A helical surface that mixes exposed hydrophobic side chains with acidic and basic ones poses a double problem: a binder has to cover the nonpolar parts without stranding the charges beside them. The surface here belongs to region 2 of a sigma-70 protein from Sphingobacterium nematocida, and the binder is a nanobody of 126 residues. No experiment underlies the structures or binding outcomes described below; all are computed predictions.

Target sequence: MIVKTNMPTTIDTYWDKFLNGDKFAFEQIYRSLVPQLYEYGMRHYKDETLVRDAIQDVFVKFWESRAKLKNITSPKHYLLVAMKKRP

Starting nanobody: QVQLVESGGGLVQAGGSLRLSCAASGRTADLYTLGWFRQAPGKEREIVGAISWSDGSTYYADSVRGRVTISRDYAQNTVYLQMNSLKPEDTAVYYCAAWLLILFGGEPRASDAHYWGQGTQVTVSS

Backbone model:
Amino acid sequence: MIVKTNMPTTIDTYWDKFLNGDKFAFEQIYRSLVPQLYEYGMRHYKDETLVRDAIQDVFVKFWESRAKLKNITSPKHYLLVAMKKRP
Amino acid sequence: QVQLVESGGGLVQAGGSLRLSCAASGRTADLYTLGWFRQAPGKEREIVGAISWSDGSTYYADSVRGRVTISRDYAQNTVYLQMNSLKPEDTAVYYCAAWLLILFGGEPRASDAHYWGQGTQVTVSS
Repeated sequence: MIVKTNMPTTIDTYWDKFLNGDKFAFEQIYRSLVPQLYEYGMRHYKDETLVRDAIQDVFVKFWESRAKLKNITSPKHYLLVAMKKRP
Repeated sequence: QVQLVESGGGLVQAGGSLRLSCAASGRTADLYTLGWFRQAPGKEREIVGAISWSDGSTYYADSVRGRVTISRDYAQNTVYLQMNSLKPEDTAVYYCAAWLLILFGGEPRASDAHYWGQGTQVTVSS
């Protein structure tokens, strides 16, 4: 981590485009968040295949729900909650 | 949910050609890269090739490079694998698979796949 304050994150950079259906923007947000979801998933599921499936499931739902997400404050926390609520 | 249905497998003589089809259904299918893996008896599934749904870029494994072509039909949401100059070592169950565009980087691996088809048998006789 080099810079945290006064610089836009990847999510900040691509958020508006993502909301408008830009698949490249979706990919950038996805890539920035996968490591944290993977770390969480491996602690919870203890099975890499299940973790990869869970990550793909929650991101697809994130994409589908993008119209409802314009006012969320933390995409990371939203996705972690979605991972936790999976059966 | 994405469903994948393969077809076109069968028995073919060495040197012959075969075209496999993978029909993808589901409203988010266009988020996925589609590709082909194969599994020969006693071996692990290996990548054959893939095509990005969004920009049409392709990947081919070295073992098949120059002998296969992947193409898409956007209107029918179907990916084709044209295989030419088939060899007995191409005998395998061929699986269609779907994964997000680039999950962890590098070449596609079976562990990256989110969805799988049922598989179609290709047998190449001597």

Numbering runs sequentially along each chain and follows no antibody scheme. Every swap is made in the binder, and each variant is compared with the incumbent, the best design up to that point.

## Variant 1: Arg109→Glu

Arg109, in CDR3, lies close to the like charge of target Arg52. In silico, Arg109→Glu should not alter affinity for the target, and the starting design remains the incumbent. The glutamate finds no lasting partner, and binder Phe104 loses contact with target Arg52. Any relief of repulsion is apparently small or offset elsewhere.

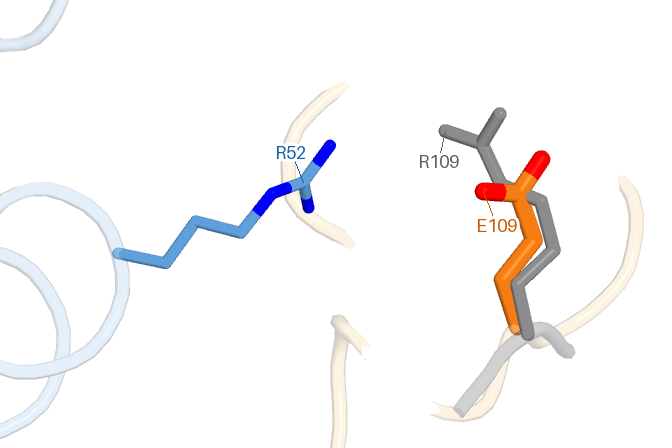
Arg109→Glu near target Arg52, with the old side chain in gray, the new one in orange and target residues in blue. Dashes in these pictures mark polar contacts in a single prediction; the text goes by what most predictions agree on, which may be fewer bonds.

## Variant 2: His114→Arg

His114, in CDR3, rests against target Asp53, Gln56 and Asp57 and hydrogen-bonds to Asp57. Carrying His114→Arg, the nanobody is probably a stronger binder than the incumbent, which it replaces. Arginine forms salt bridges with both aspartates. Its long, reliably positive side chain likely suits these neighboring carboxylates better than a mostly neutral histidine.

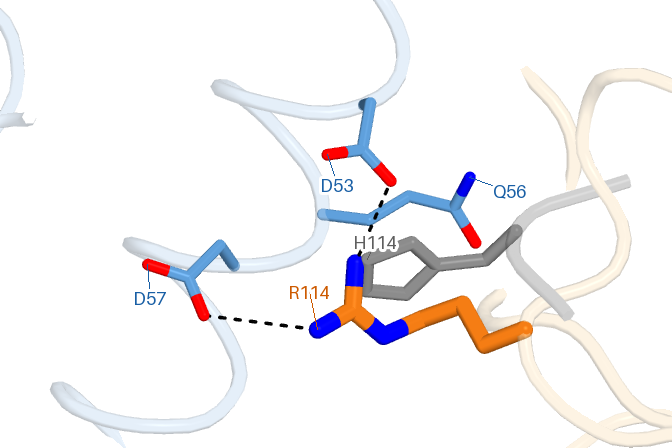
His114→Arg with target Asp53, Gln56 and Asp57.

## Variant 3: Arg114→Phe

The newly installed Arg114 bridges target Asp53 and Asp57 and leans on Gln56. With Arg114→Phe, predicted binding goes down sharply, so arginine stays. The model cannot place this variant on the target with any certainty. A plausible cause is that a bulky nonpolar ring offers the acidic patch neither charge nor hydrogen bonds.

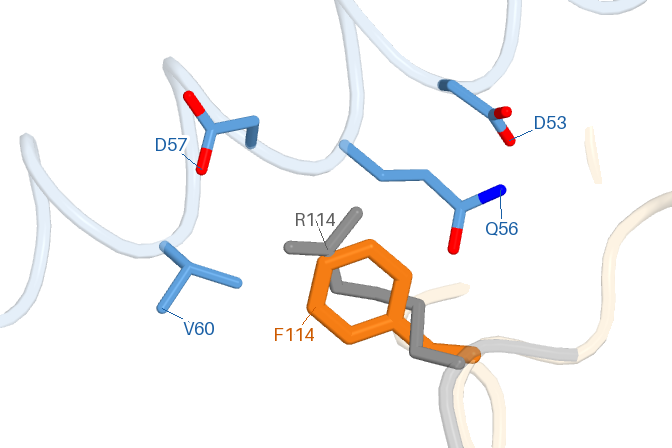
Arg114→Phe with target Asp53, Gln56, Asp57 and Val60.

## Variant 4: Thr28→Ser

Thr28, in CDR1, sits against target Glu64. In silico, Thr28→Ser should leave affinity about where it is, and the swap is not kept. Serine hydrogen-bonds to the same glutamate, suggesting that either small hydroxyl side chain serves at this edge of the site.

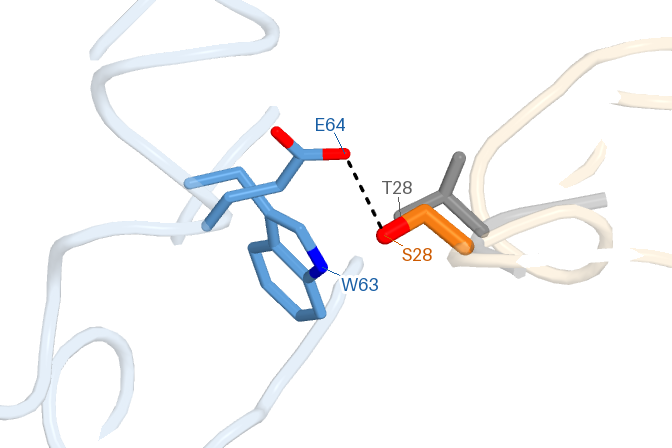
Thr28→Ser with target Trp63 and Glu64.

## Variant 5: Ala29→Ser + Asp30→Gly

In CDR1, Ala29 has no persistent contact with the target, while Asp30 forms a salt bridge with target Lys23. Carrying both swaps, the nanobody is probably no different a binder from the incumbent, and neither is retained. Ser29 remains free, Gly30 only grazes the lysine, and binder Trp53 gains contact with target Phe26. The salt bridge seems dispensable, although compensating effects cannot be excluded.

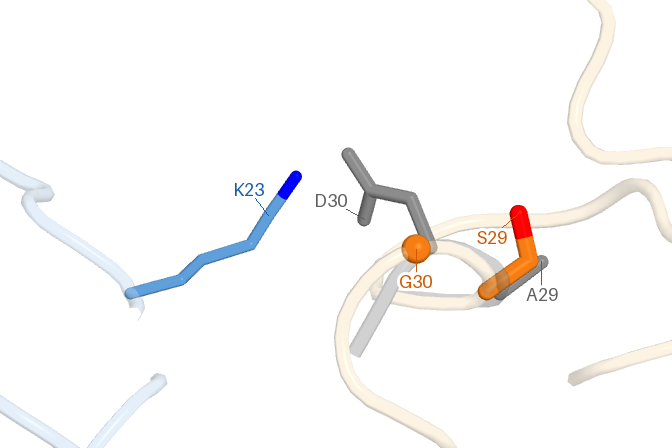
Ala29→Ser + Asp30→Gly near target Lys23.

## Variant 6: Arg114→Pro

This swap again removes the arginine that pairs with target Asp53 and Asp57. Under Arg114→Pro, modelled binding goes down, and the incumbent stands. Proline touches target Gln56 but engages neither aspartate. As with phenylalanine, the missing charge is a likely cost, though the contacts do not explain why the penalty is smaller here.

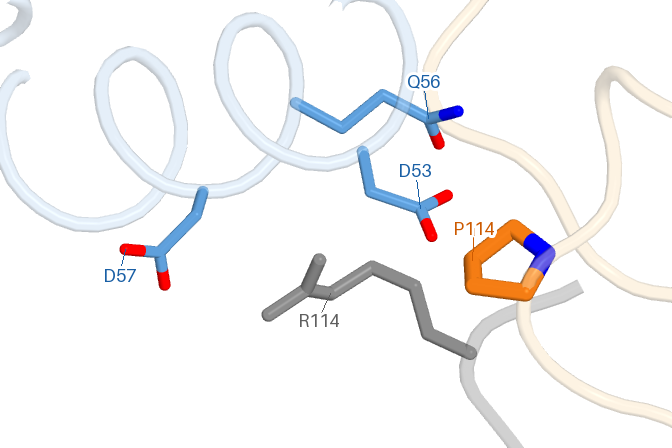
Arg114→Pro with target Asp53, Gln56 and Asp57.

## Variant 7: Ser111→Arg

Ser111, in CDR3, only brushes target Thr49. In silico, Ser111→Arg should raise affinity for the target, and this variant becomes the incumbent. Arg111 lies against target Arg52 despite their like charges, while binder Trp53 and Leu100 gain contact with target Phe26. Salt bridges from binder Asp30 to target Lys23 and from binder Arg109 to target Glu48 are lost. The added packing may outweigh these electrostatic costs.

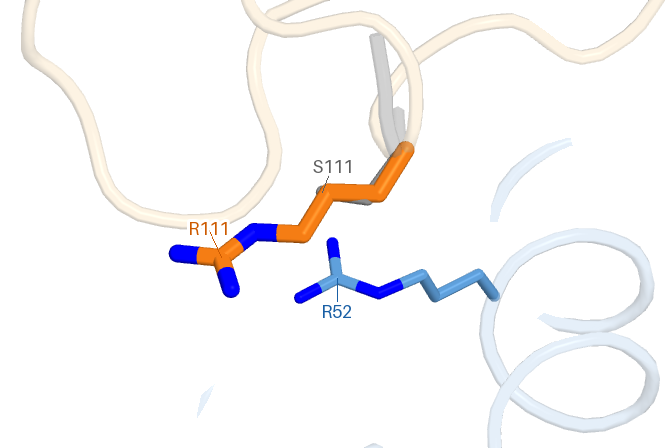
Ser111→Arg near target Arg52, with the old binder laid onto the new pose.

## Variant 8: Tyr115→Asp

Tyr115, at the end of CDR3, makes only glancing contact with target Asp57. Carrying Tyr115→Asp, the nanobody is probably a much weaker binder than the incumbent, and tyrosine is retained. The aspartate has no stable target partner, and binder Leu100 loses its backbone hydrogen bond to target Gln56. So marginal a contact hardly explains the drop; the ring may instead support the shape of the loop.

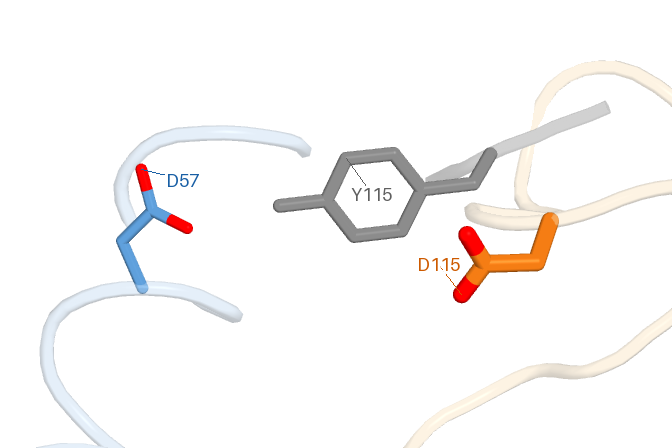
Tyr115→Asp near target Asp57.

## Variant 9: Leu31→Arg

Binder Leu31, in CDR1, nestles against target Trp63 and Glu64. With Leu31→Arg, predicted binding falls steeply, and the swap is discarded. No reliable bound arrangement emerges. Although the nearby glutamate might seem to invite a positive charge, this position probably needs a compact nonpolar group against the tryptophan.

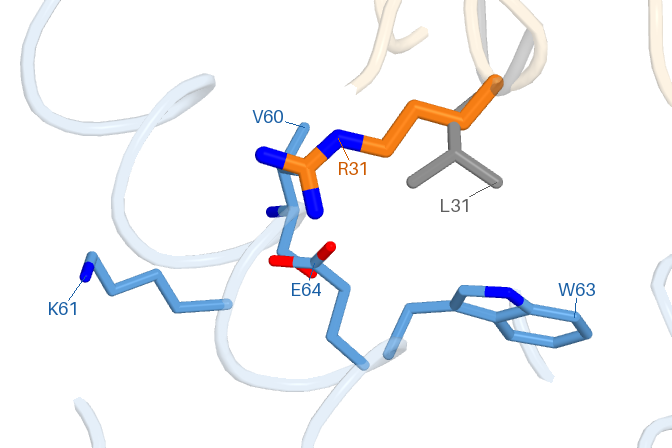
Leu31→Arg with target Val60, Lys61, Trp63 and Glu64, the variant laid onto the earlier design's pose.

## Variant 10: Asp30→Glu + Ile102→Leu

Binder Asp30 now has no regular target contact, and Ile102, in CDR3, just skims target Tyr30 and Arg31. In silico, the pair of swaps should raise affinity, and both enter the incumbent. Glu30 is still unpartnered and Leu102 still peripheral. Elsewhere, binder Trp53 gains a backbone hydrogen bond with target Lys23, while binder Ser54 loses a hydrogen bond to target Glu27. The contacts give no clear explanation, and neither swap can be credited alone.

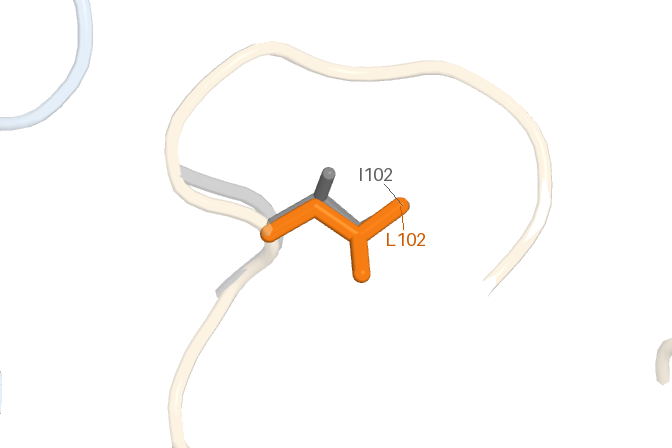
Ile102→Leu, with no target residue close enough to be drawn.

## Variant 11: Leu31→Val + Trp53→Asp

Binder Leu31 contacts target Trp63 and Glu64. Binder Trp53, in CDR2, covers target Lys23, Phe26 and Trp63 and makes the backbone hydrogen bond with Lys23. Carrying both swaps, the nanobody is probably a far weaker binder, so the incumbent is unchanged. Val31 touches target Phe26 and Trp63, and the new aspartate pairs with Lys23, but binder Leu100 loses target Phe26, Phe59 and Val60. Thinner hydrophobic coverage is a likely cause, though this variant cannot divide it between the swaps.

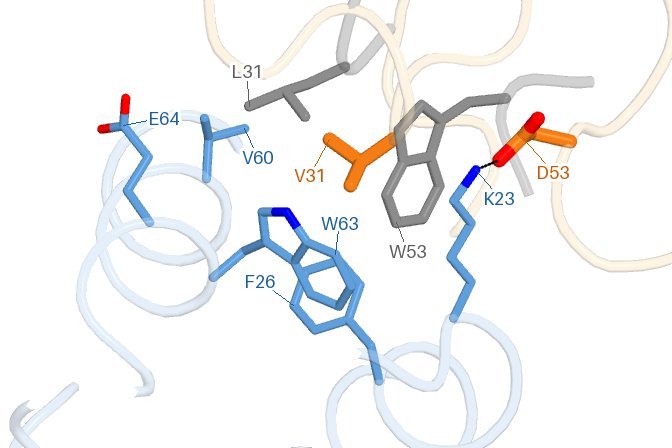
Leu31→Val + Trp53→Asp with target Lys23, Phe26, Val60, Trp63 and Glu64.

## Variant 12: Leu101→Lys

Leu101, in CDR3, lies across target Phe26, Glu27 and Tyr30, with a backbone hydrogen bond to Tyr30. With Leu101→Lys, computed binding goes down, and leucine stays. Lysine preserves the hydrogen bond but gives up the packing and brings its charge near target Arg31, with no salt bridge to Glu27. Lost nonpolar contact and repulsion may both contribute.

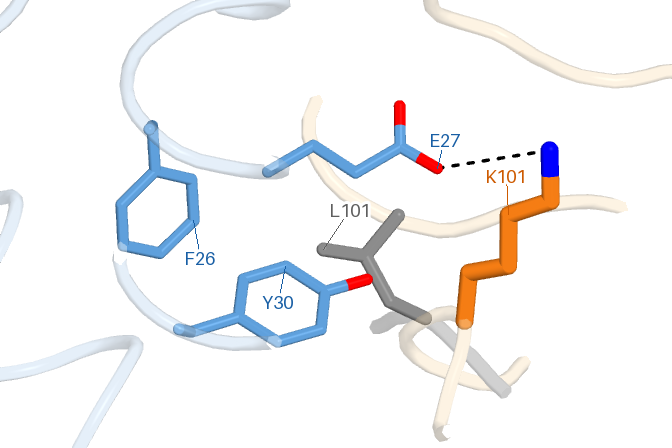
Leu101→Lys with target Phe26, Glu27 and Tyr30.

## Variant 13: Leu103→Lys

Leu103, in CDR3, fits among target Val34, Tyr38, Arg52 and Ile55. In silico, Leu103→Lys should lower affinity, and it is not adopted. The lysine leaves this pocket and only grazes target Arg31. A largely hydrophobic recess bordered by an arginine is presumably a poor place for a positive charge.

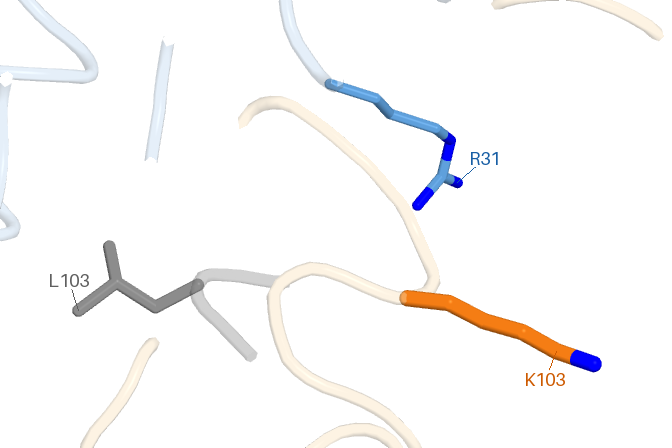
Leu103→Lys near target Arg31, with the old binder laid onto the new pose.

## Variant 14: Trp53→Asp

Here binder Trp53, which spans target Lys23, Phe26 and Trp63, is replaced with Leu31 left intact. Carrying Trp53→Asp alone, the nanobody is probably a much weaker binder than the incumbent, which keeps its tryptophan. The aspartate forms a salt bridge with target Lys23 but abandons both aromatic residues, and binder Leu100 also loses Phe26. This swap thus suffices for a large predicted loss, probably because an exposed ion pair cannot replace the broad indole surface.

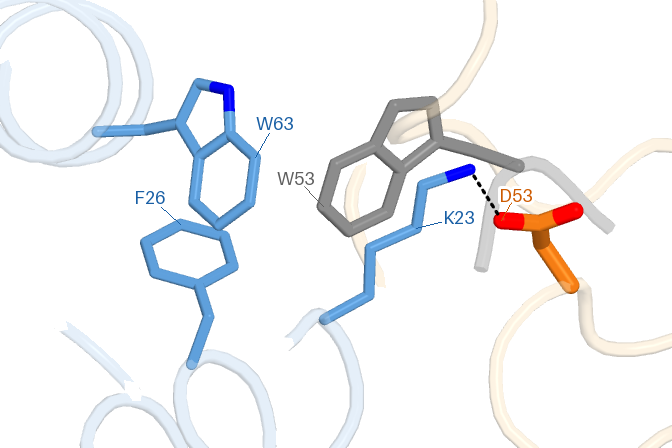
Trp53→Asp with target Lys23, Phe26 and Trp63.

## Variant 15: Leu103→Gly

This swap deletes the side chain that occupies the pocket of target Val34, Tyr38, Arg52 and Ile55. Under Leu103→Gly, predicted binding declines, and the incumbent holds. Glycine makes only a faint contact with target Tyr30. Since no charge is introduced, vacating the pocket appears costly in itself, although added loop flexibility could contribute.

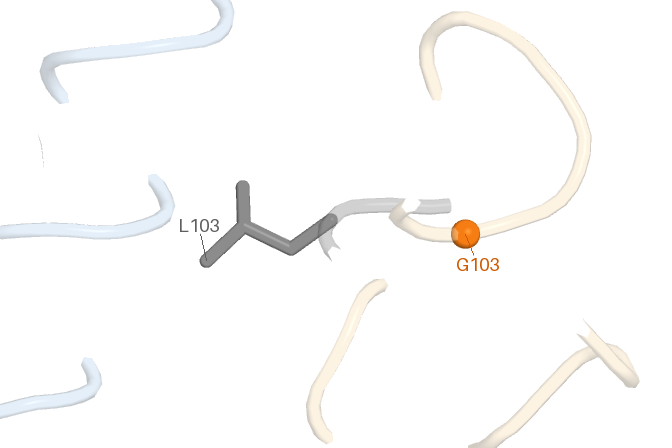
Leu103→Gly, with the old binder laid onto the new pose and no target residue close enough to be drawn.

## Variant 16: Leu103→Phe

Leu103 contacts target Val34, Tyr38, Arg52 and Ile55, and shares the first two with binder Phe104. In silico, Leu103→Phe should lower affinity, so leucine remains. The new ring reaches Val34, Arg52 and Ile55 but not Tyr38, and Phe104 loses both of its partners. The larger side chain seems to crowd out its neighbor, implying that shape matters here as well as hydrophobicity.

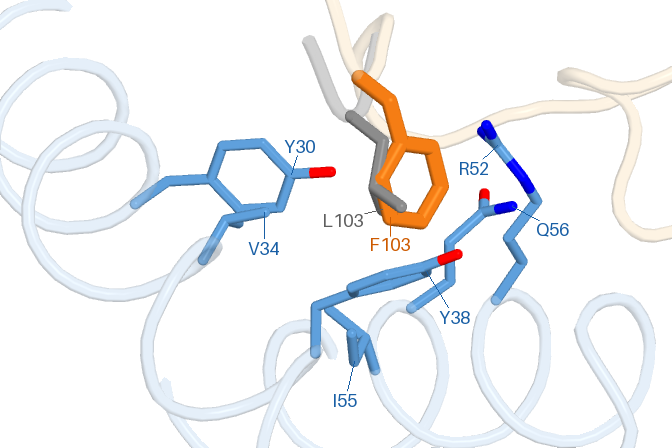
Leu103→Phe with target Tyr30, Val34, Tyr38, Arg52, Ile55 and Gln56.

## Variant 17: Tyr115→Val

Binder Tyr115 still lies at the fringe of the site, just reaching target Asp57. Carrying Tyr115→Val, the nanobody is probably a far weaker binder, and the swap is dropped. Valine holds no target contact, and distant binder residues Leu31 and Tyr32 lose target Glu64 and Val60, respectively. Since a neutral replacement fares as poorly as aspartate, a structural role for tyrosine is more plausible than charge repulsion alone.

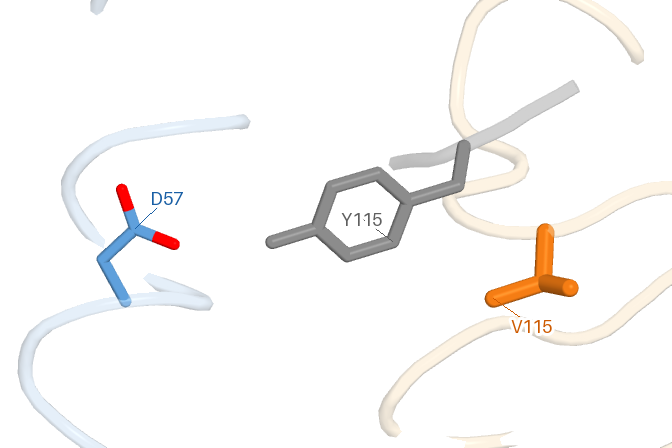
Tyr115→Val near target Asp57.

## Variant 18: Arg111→Ser

In the present incumbent, Arg111 lies against target Arg52 and also forms a salt bridge with target Glu48. When Arg111→Ser restores the original residue, modelled binding goes down sharply, so arginine is kept. Serine again only brushes target Thr49, and binder Thr28 and Tyr32 lose target Val60. In agreement with variant 7, the long side chain seems to anchor this end of the interface and may steady the whole pose.

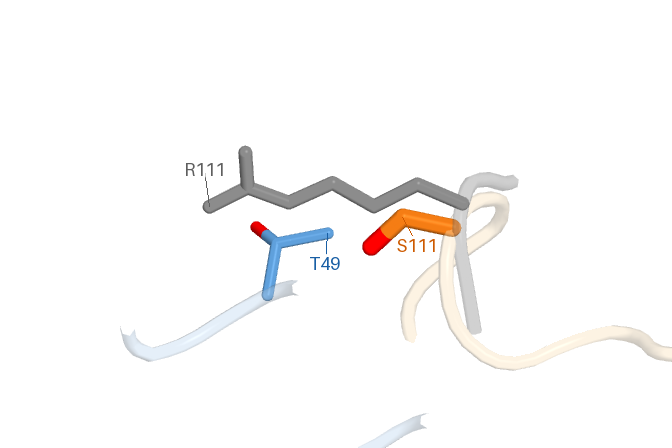
Arg111→Ser near target Thr49, with the old binder laid onto the new pose.

## Variant 19: Leu100→Phe

Leu100, in CDR3, is seated against target Phe26, Phe59 and Val60 and makes a backbone hydrogen bond with Gln56. In silico, Leu100→Phe should lower affinity greatly, and the incumbent is retained. The ring keeps those nonpolar partners and also touches target Tyr30 and Gln56, but the hydrogen bond disappears, as does the one between binder Trp53 and target Lys23. The extra bulk may disturb the fit despite touching more of the surface.

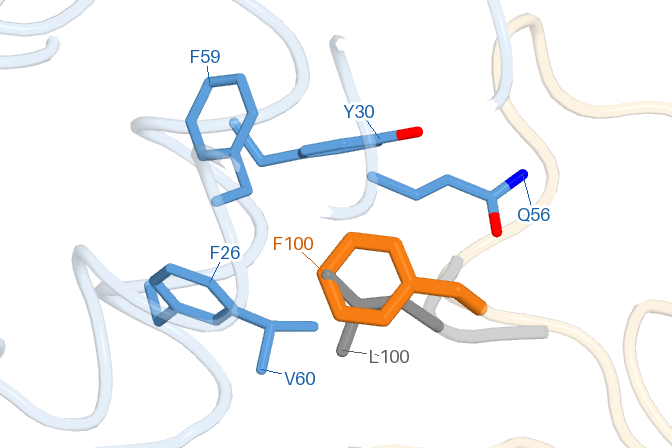
Leu100→Phe with target Phe26, Tyr30, Gln56, Phe59 and Val60.

## The resulting design

The best design overall is variant 10, which differs from the start by Asp30→Glu + Ile102→Leu + Ser111→Arg + His114→Arg. It is predicted to bind far better than the starting nanobody, although its modelled interface is only moderately certain.

Final sequence: QVQLVESGGGLVQAGGSLRLSCAASGRTAELYTLGWFRQAPGKEREIVGAISWSDGSTYYADSVRGRVTISRDYAQNTVYLQMNSLKPEDTAVYYCAAWLLLLFGGEPRARDARYWGQGTQVTVSS

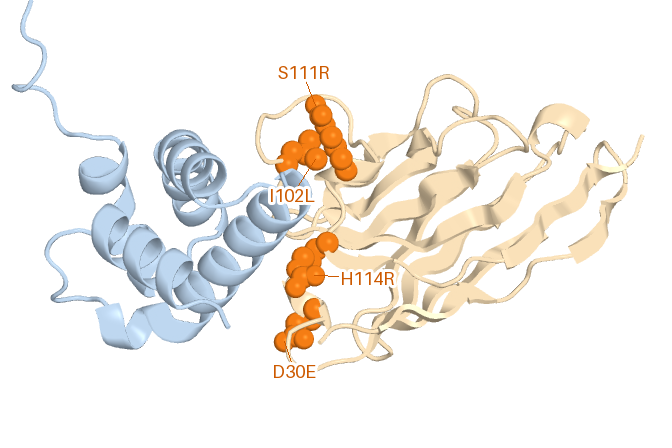
The final complex, with the target in pale blue, the binder in pale orange and the side chains that differ from the start as orange spheres.

## What this target wants from a binder

The predictions favor well-fitted nonpolar side chains over the target's hydrophobic stretch. Binder Trp53 and Leu31 cover the area around target Trp63, Trp53 joins Leu100 and Leu101 at target Phe26, and Leu103 fills the pocket by target Val34 and Ile55, with Phe104 alongside. Along the neighboring acidic stretch they favor long positive side chains: binder Arg114 for target Asp53 and Asp57, and binder Arg111 for target Glu48. Binder Arg27 and Asp112 add salt bridges to target Glu64 and Arg52, though neither is tested by a swap.

The predictions disfavor charge at binder positions 31, 53, 101 and 103, enlarging Leu100 or Leu103 to phenylalanine, emptying the pocket at 103, and removing the arginine at 111 or 114. Binder positions 28, 29, 30 and 109 tolerate the changes tried. Binder Tyr115 is best preserved even though it scarcely reaches the target, because predicted binding can depend on residues whose role the contacts do not reveal.